# Fitting a nanobody to a DUF3299 domain-containing protein

This site on a DUF3299 domain-containing protein poses a mixed chemical problem. Aromatic and aliphatic side chains lie among acidic ones, and loops expose backbone groups that need hydrogen-bond partners. A nanobody has to cover the greasy parts without stranding the polar ones. All structures and binding effects here come from computation, not from experiment.

Target sequence: MKIINNKFRYAVLALILFQVCSLKAQGDWELLSKVSFKKMMDENMGFEVDFPLFSKDLQSRENTLVELRGFIIPTDGYKNQQEFVFSQFPYKNCFFCGGAGPETVIEVHTLKPILYTSEKITLRGKLKLNRSDLNRLMFQLSNAEKIDP

Starting nanobody: DVQLVESGGGLVQPGGSLRLSCAASGFNFEYKIMGWFRQAPGKEREFIGAITSGGGNTYYAVSEKGRFTISRDNSKNTLYLQMNSLRPEDTAVYYCAALKFSIYPGYPESYDYWGQGTLVTVSS

Predicted starting complex, target first:
Amino acid sequence: MKIINNKFRYAVLALILFQVCSLKAQGDWELLSKVSFKKMMDENMGFEVDFPLFSKDLQSRENTLVELRGFIIPTDGYKNQQEFVFSQFPYKNCFFCGGAGPETVIEVHTLKPILYTSEKITLRGKLKLNRSDLNRLMFQLSNAEKIDP
Amino acid sequence: DVQLVESGGGLVQPGGSLRLSCAASGFNFEYKIMGWFRQAPGKEREFIGAITSGGGNTYYAVSEKGRFTISRDNSKNTLYLQMNSLRPEDTAVYYCAALKFSIYPGYPESYDYWGQGTLVTVSS
């Protein structure tokens, strides 16, 4: 009885591990997409602002580890190898080109310098949500590190 | 050394047109969202509009929509502002700027590089 149950447990654990690996390989961009926007007029400045409203699912993941598979966007020539923008989509389809929404980019702060590459990479770090700082993206990935496949 | 240098300002009559240029150097212009601002005497710096790095999307202040057109030429590292149907209240110093890490292109605080400005005077 117990020996048979242990073999079944190993098969179930292998299925669970496969599902977790598949989810991580696709990245947590779906989690970050759980944001909505409220249009508000800034009367003093004379333009509309899309104010982010973070879902409860997204807020519950603040300060937890996430993994993202995406592209480095070298906005300042990649002079700071520890602070850069990371995008779900390649440059020509990314937020900065007008091809995707602001939920598809994240500001990355790394533990160690990461060499520039134009290839798709995986980063893991602690998720931060920015509610009020106009000089920051909505999302930050702190203590980030590159994960080799 | 980052530089943004506006040019093309000057005196123009009401109803006239003017095209401003902003020459950029010292950074990867093609990866930056770029904005235009202006400041009239005694007033705060005012957002005109911004353009995505690929030039696919533009964002304008509500009051300026329809008269002003932002464009860019990434092969020349140059940002443009076409101003039509100019009015005396358009008299101001015009600034180009490069966006930092922000989704809020209308706020001056969102920009890390600024040009020196070019004066546009609209009068008879």

Residues are numbered sequentially along each chain, not by an antibody scheme. Each trial mutates the reference, the best nanobody so far, and is compared with it.

## Trial 1: Y31F and F101M

Q: In CDR1, Tyr31 rests against target Pro74, Thr75 and Tyr91. In CDR3, Phe101 lies against target Glu83, Val85, Glu107 and Leu137. What follows from Y31F with F101M?

A: Predicted binding is essentially unchanged, and the reference stays. Phe31 keeps the same neighbours. Met101 retains its backbone hydrogen bonds and trades packing against target Leu137 for Phe84. Both sites seem to tolerate a hydrophobic substitute of similar size.

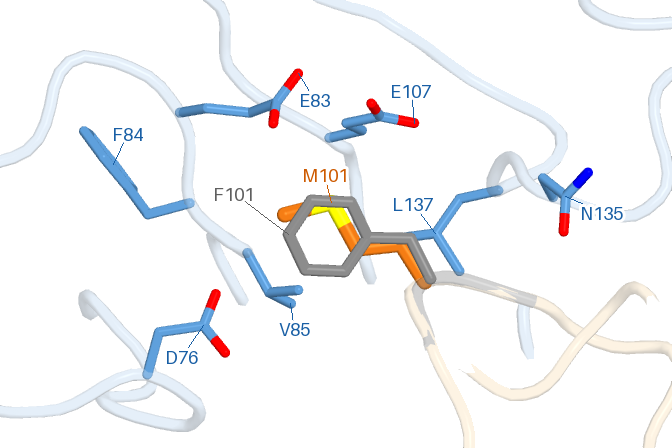
F101M is shown with the old side chain in gray, the new in orange, and target residues including Glu83, Phe84 and Val85 in blue. Here and below, any dashes link polar atoms that lie close in one sampled model; the text goes by what most predictions agree on, which may be fewer bonds.

## Trial 2: G106S and Y107L

Q: In CDR3, Gly106 grazes target Met45 and Phe47. Tyr107 covers both, along with target Val49 and Leu134, and hydrogen-bonds to target Asp42. How does the design fare with G106S and Y107L?

A: It ranks far worse. No reliable bound structure emerges, so contacts cannot explain the result. Leucine lacks tyrosine's broad ring and hydroxyl, and serine may restrict a loop shape that glycine allows. Either could be responsible.

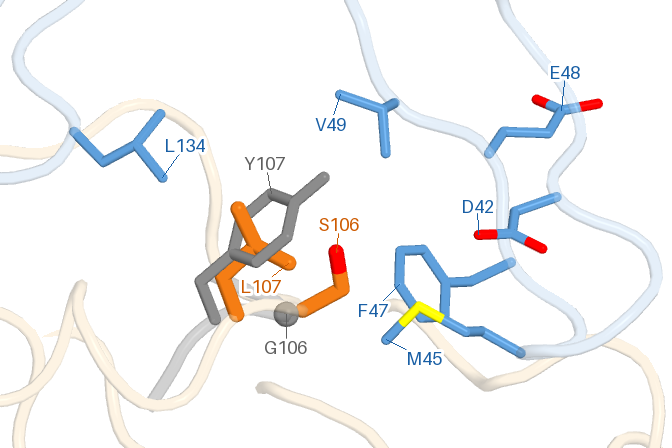
The sites of Y107L and G106S appear with target Asp42, Met45, Phe47 and Val49.

## Trial 3: I33Y and K100Y

Q: Ile33 of CDR1 touches target Phe96, and Lys100 of CDR3 touches target Asn135. What happens when I33Y and K100Y make both aromatic?

A: Predicted affinity decreases sharply. Tyr33 meets target Phe95 and Phe96 and hydrogen-bonds to the Phe95 backbone, while Tyr100 lies against target Thr75 and Gly77. Binder Asn57 loses its bond to target Gly98, so the added bulk may displace neighbouring CDR2.

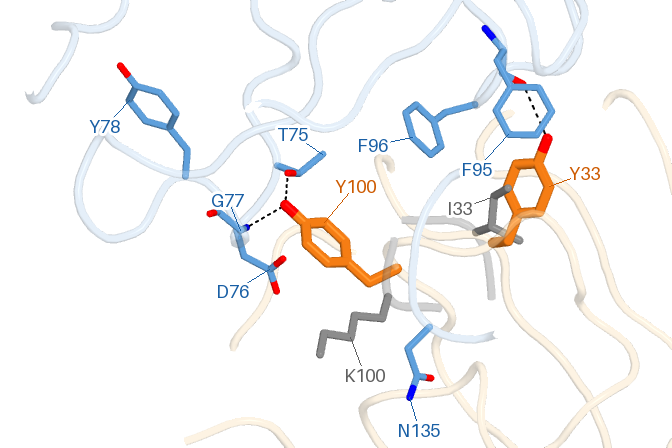
K100Y and I33Y are drawn with target Thr75, Gly77, Phe95, Phe96 and Asn135.

## Trial 4: Y31W and S53N

Q: Binder Tyr31 contacts target Pro74, Thr75 and Tyr91, while Ser53 in CDR2 hydrogen-bonds to the backbone of target Phe96 and Cys97. What do the larger side chains of Y31W and S53N do?

A: The variant is a poorer predicted binder. Trp31 loses target Thr75, and Asn53 touches target Cys97 but no longer bonds to it. Also gone are binder Asn28's hydrogen bond to target Pro74 and binder Lys32's salt bridge to target Asp76. Crowding from either mutation may unseat CDR1.

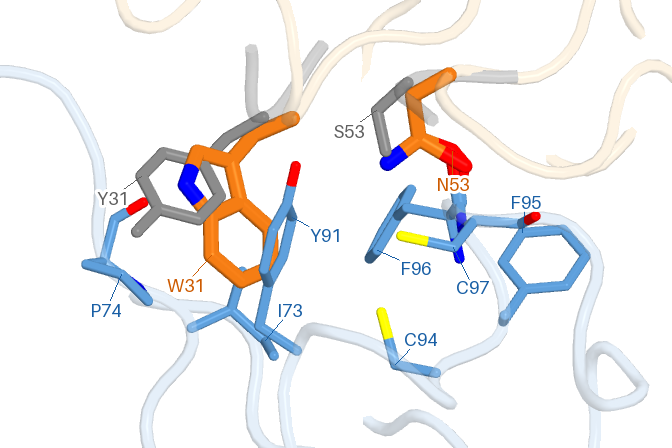
Y31W and S53N appear beside target Pro74, Tyr91, Phe96 and Cys97.

## Trial 5: N28T and S110G

Q: Asn28 in CDR1 and Ser110 in CDR3 hydrogen-bond to the target backbone at Pro74 and Leu134, respectively. What is the effect of N28T with S110G?

A: The design ranks about the same, and neither mutation is kept. Thr28 only brushes the target, while the Gly110 backbone bonds to target Asn135. Binder Tyr31 gains a hydrogen bond to target Tyr78, and binder Lys100 a salt bridge to target Glu83. These may offset the lost bonds.

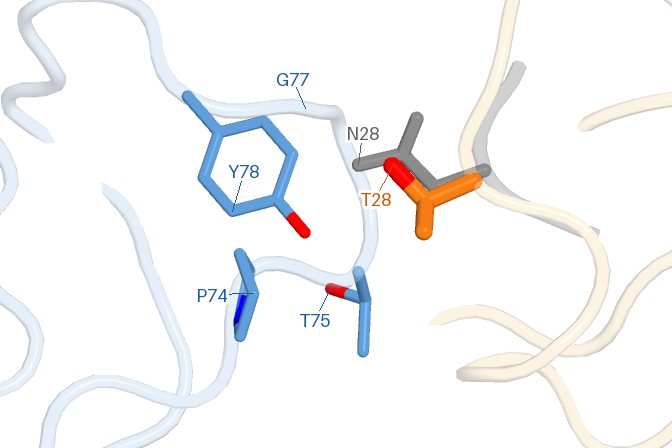
N28T is shown with target Pro74, Thr75, Gly77 and Tyr78.

## Trial 6: Y31W and S102K

Q: Binder Tyr31 sits against target Pro74, Thr75 and Tyr91, and Ser102 in CDR3 hydrogen-bonds to the backbone of target Leu134. Where does Y31W with S102K rank?

A: It ranks far worse, and the model finds no dependable placement. Lysine may be too long to replace a hydroxyl held close to the target backbone, but its effect cannot be separated from that of tryptophan.

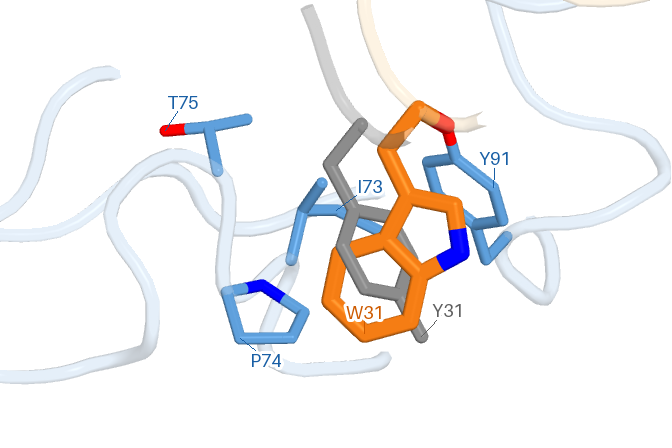
The site of Y31W is drawn with target Ile73, Pro74, Thr75 and Tyr91.

## Trial 7: I33F and S53V

Q: Binder Ile33 and Ser53 both touch target Phe96, and the serine hydroxyl bonds to the target backbone there. What comes of I33F with S53V?

A: Predicted binding is reduced. Phe33 still meets target Phe96. Val53 keeps the main-chain bond and contacts target Tyr91, Phe96 and Cys97, but has no hydroxyl to offer. Binder Thr52 parts from target Gly98, again suggesting limited room along this stretch.

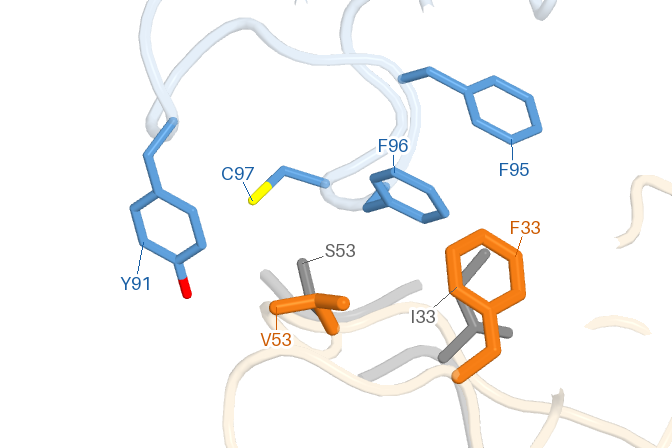
S53V and I33F appear with target Tyr91, Phe95, Phe96 and Cys97.

## Trial 8: G54I and K100R

Q: Gly54 in CDR2 makes only glancing contact with target Tyr91, Phe96 and Cys97, and binder Lys100 rests on target Asn135. What do G54I and K100R bring?

A: Predicted affinity increases, and both mutations enter the reference. Ile54 settles against target Tyr91 and Cys97, probably covering surface that glycine leaves open. Arg100 forms a salt bridge with target Glu83, although it also approaches the like charge of target Arg136. Either mutation, or both, could account for the gain.

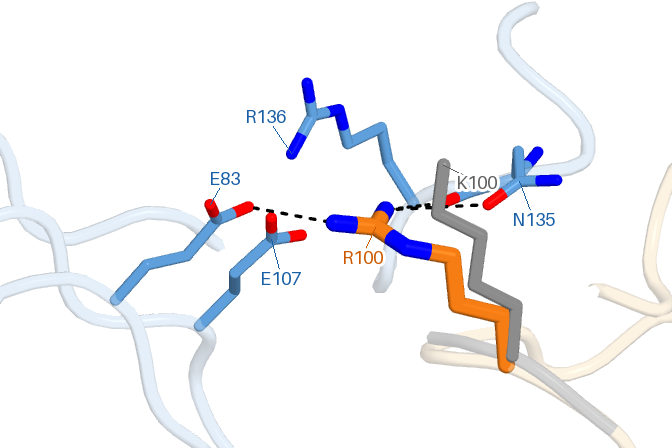
K100R is shown among target Glu83, Glu107, Asn135 and Arg136.

## Trial 9: R100N and Y104R

Q: In CDR3, Arg100 now pairs with target Glu83, and Tyr104 leans on target Val49 and Leu134. How does the design respond to R100N and Y104R?

A: The result is a large predicted loss. Asn100 has no lasting target contact, and binder Phe101 loses target Glu83 and Phe84. Arg104 still reaches target Val49 and Leu134 and bonds to the backbone of target Asp50. Plausible costs are the missing salt bridge and a charge placed against hydrophobic residues.

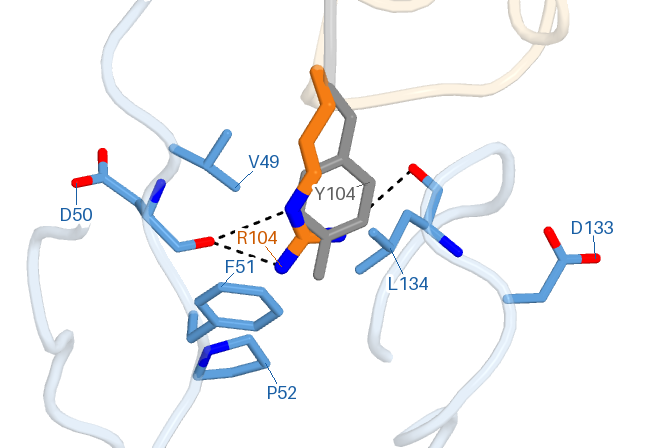
Y104R is drawn with target Val49, Asp50, Pro52 and Leu134.

## Trial 10: T52H and Y107N

Q: Thr52 in CDR2 touches target Cys97 and Gly98. Binder Tyr107 bonds to target Asp42 and covers the adjoining hydrophobic patch. What happens with T52H and Y107N?

A: Predicted binding is greatly reduced. His52 keeps threonine's neighbours, but binder Ser53 and Asn57 lose hydrogen bonds to them. Asn107 bonds to target Asn135 and gives up all of tyrosine's contacts. Together with trial 2, this suggests that the tyrosine matters, though neither trial isolates it.

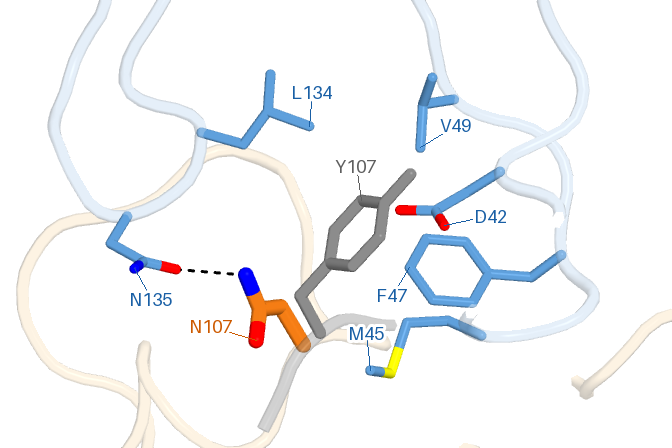
Y107N appears with target Asp42, Met45, Phe47, Val49, Leu134 and Asn135.

## Trial 11: I33H and Y113N

Q: Binder Ile33 contacts target Phe96, while Tyr113 in CDR3 just skims target Asp76. How does I33H with Y113N compare with the reference?

A: It is a much poorer predicted binder. His33 meets target Phe95 and Phe96, Asn113 finds no stable partner, and binder Thr52 loses target Cys97 and Gly98. Every ring tried at position 33 coincides with lost CDR2 contacts, hinting at a poor fit, although each comes with a second mutation.

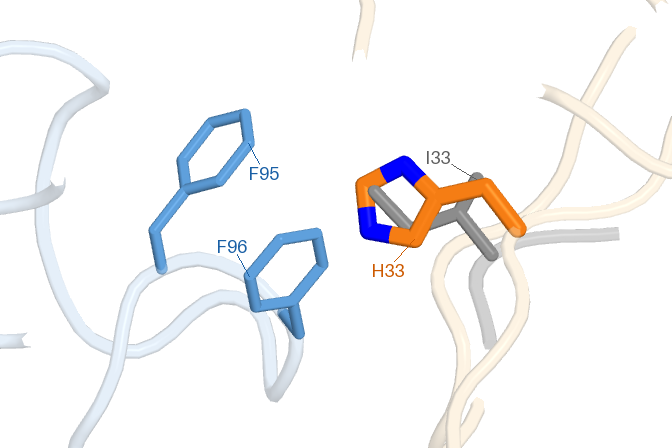
I33H is shown beside target Phe95 and Phe96.

## Trial 12: Y31E and F101R

Q: Binder Tyr31 lies against target Ile73, Pro74, Thr75 and Tyr91. Binder Phe101 sits among target Phe84, Val85 and Leu137 and the acidic Glu83 and Glu107. What do the charges of Y31E and F101R do?

A: Predicted affinity decreases steeply. Arg101 forms salt bridges with both acids but loses target Phe84. Glu31 bonds to the backbone of target Asp76 but loses target Ile73 and Pro74. Stripping water from these charges may cost more than the new bonds repay, and Glu31 may be repelled by the nearby aspartate.

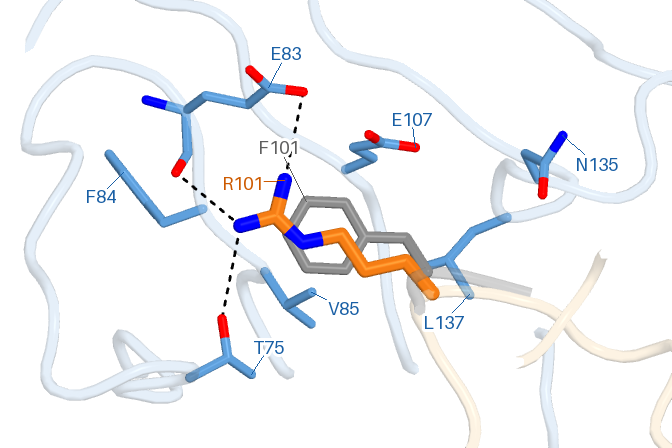
F101R is drawn with target Thr75, Glu83, Phe84, Val85, Glu107 and Leu137.

## Trial 13: S102V

Q: The hydroxyl of binder Ser102 bonds to the backbone of target Leu134. What does S102V do on its own?

A: The design ranks worse. Val102 touches target Asn135 and Arg136, but its side chain cannot make the hydrogen bond, and several CDR1 contacts rearrange. A small polar residue probably suits this spot, which also fits the result with lysine in trial 6.

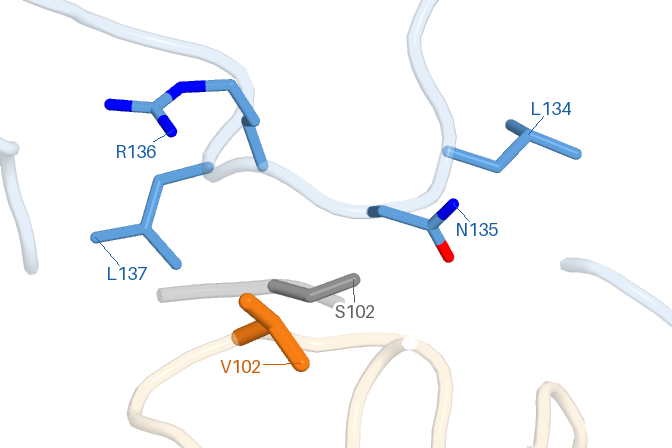
S102V appears with target Leu134, Asn135, Arg136 and Leu137.

## Trial 14: G55R

Q: Gly55 in CDR2 has no persistent contact with the target. What is the effect of G55R?

A: Predicted binding is improved, and the variant becomes the reference. Arg55 hydrogen-bonds to target Asn93, makes a main-chain bond with target Cys97, and lies along target Cys97, Gly98 and Gly99. Its long chain and polar tip apparently extend the interface enough to outweigh binder Ser53's lost bond to target Cys97.

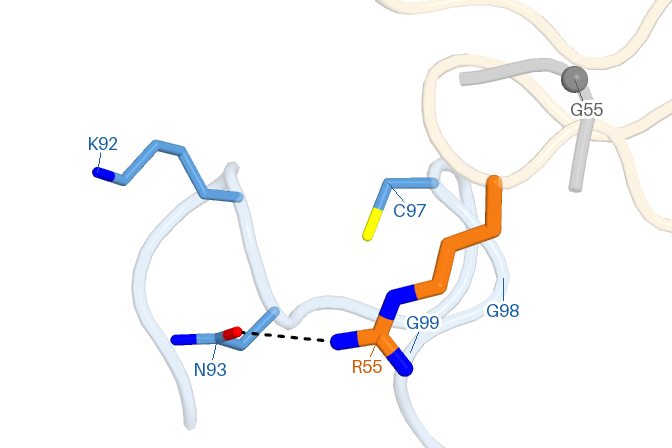
G55R is shown with target Asn93, Cys97, Gly98 and Gly99, with the old binder laid onto the new pose.

## Trial 15: Y31F and S53G

Q: Binder Tyr31 touches target Pro74, Thr75 and Tyr91. Binder Ser53 now hydrogen-bonds to target Tyr91 and, main chain to main chain, to target Phe96. What follows from Y31F with S53G?

A: The pair gives a predicted gain and is kept. Phe31 adds contacts with target Ile73 and Cys97, and Gly53 preserves the main-chain bond. Binder Asn28 gains hydrogen bonds to target Thr75 and Tyr78, although binder Glu30 and Arg100 lose bonds to target Tyr91 and Asn135, respectively. Trimming both side chains may let the loops seat more closely. Y31F also appears in the neutral trial 1, so any benefit from it may depend on context.

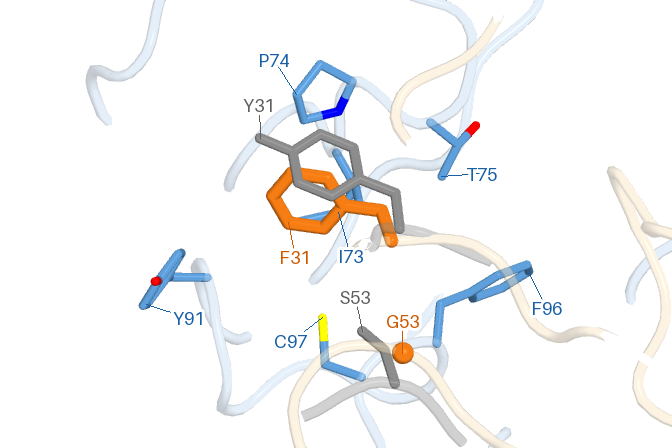
Y31F and S53G are drawn with target Ile73, Pro74, Thr75, Tyr91, Phe96 and Cys97.

## The design with Y31F, S53G, G54I, G55R and K100R

The product of trial 15 is the best overall. It ranks far better than the starting nanobody, and its interface is modelled with confidence.

Final sequence: DVQLVESGGGLVQPGGSLRLSCAASGFNFEFKIMGWFRQAPGKEREFIGAITGIRGNTYYAVSEKGRFTISRDNSKNTLYLQMNSLRPEDTAVYYCAALRFSIYPGYPESYDYWGQGTLVTVSS

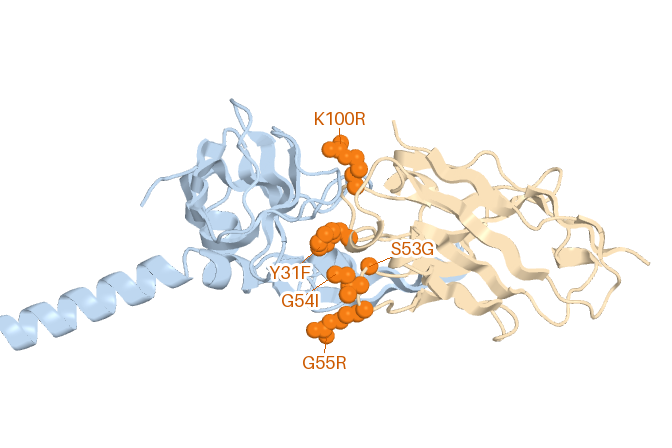
The whole final complex is shown with the target in pale blue, the binder in pale orange and the side chains that differ from the start as orange spheres.

## What this target wants from a binder

Along target Tyr91 to Gly99, the predictions favor a CDR2 with a very small residue at 53, a hydrophobic one at 54 and arginine at 55. Of the retained mutations, only G55R is tested alone. In CDR1 they favor a phenyl-sized ring at 31 and isoleucine at 33, beside target Phe96.

In CDR3 they favor a positive charge at 100 near target Asp76 and Glu83, a hydrophobic side chain at 101, and serine at 102 to bond with the backbone of target Leu134. Tyrosines at 104 and 107 cover the patch around target Val49, with Tyr107 also bonding to target Asp42.

The predictions disfavor valine at binder position 102. On the less certain evidence of paired mutations, they also argue against lysine there, rings at 33, side chains larger than serine at 53, tryptophan at 31, charges at 31, 101 or 104, and smaller replacements for Tyr107. New contacts alone do not ensure a predicted gain, and the favored additions come where glycine leaves room beside the target.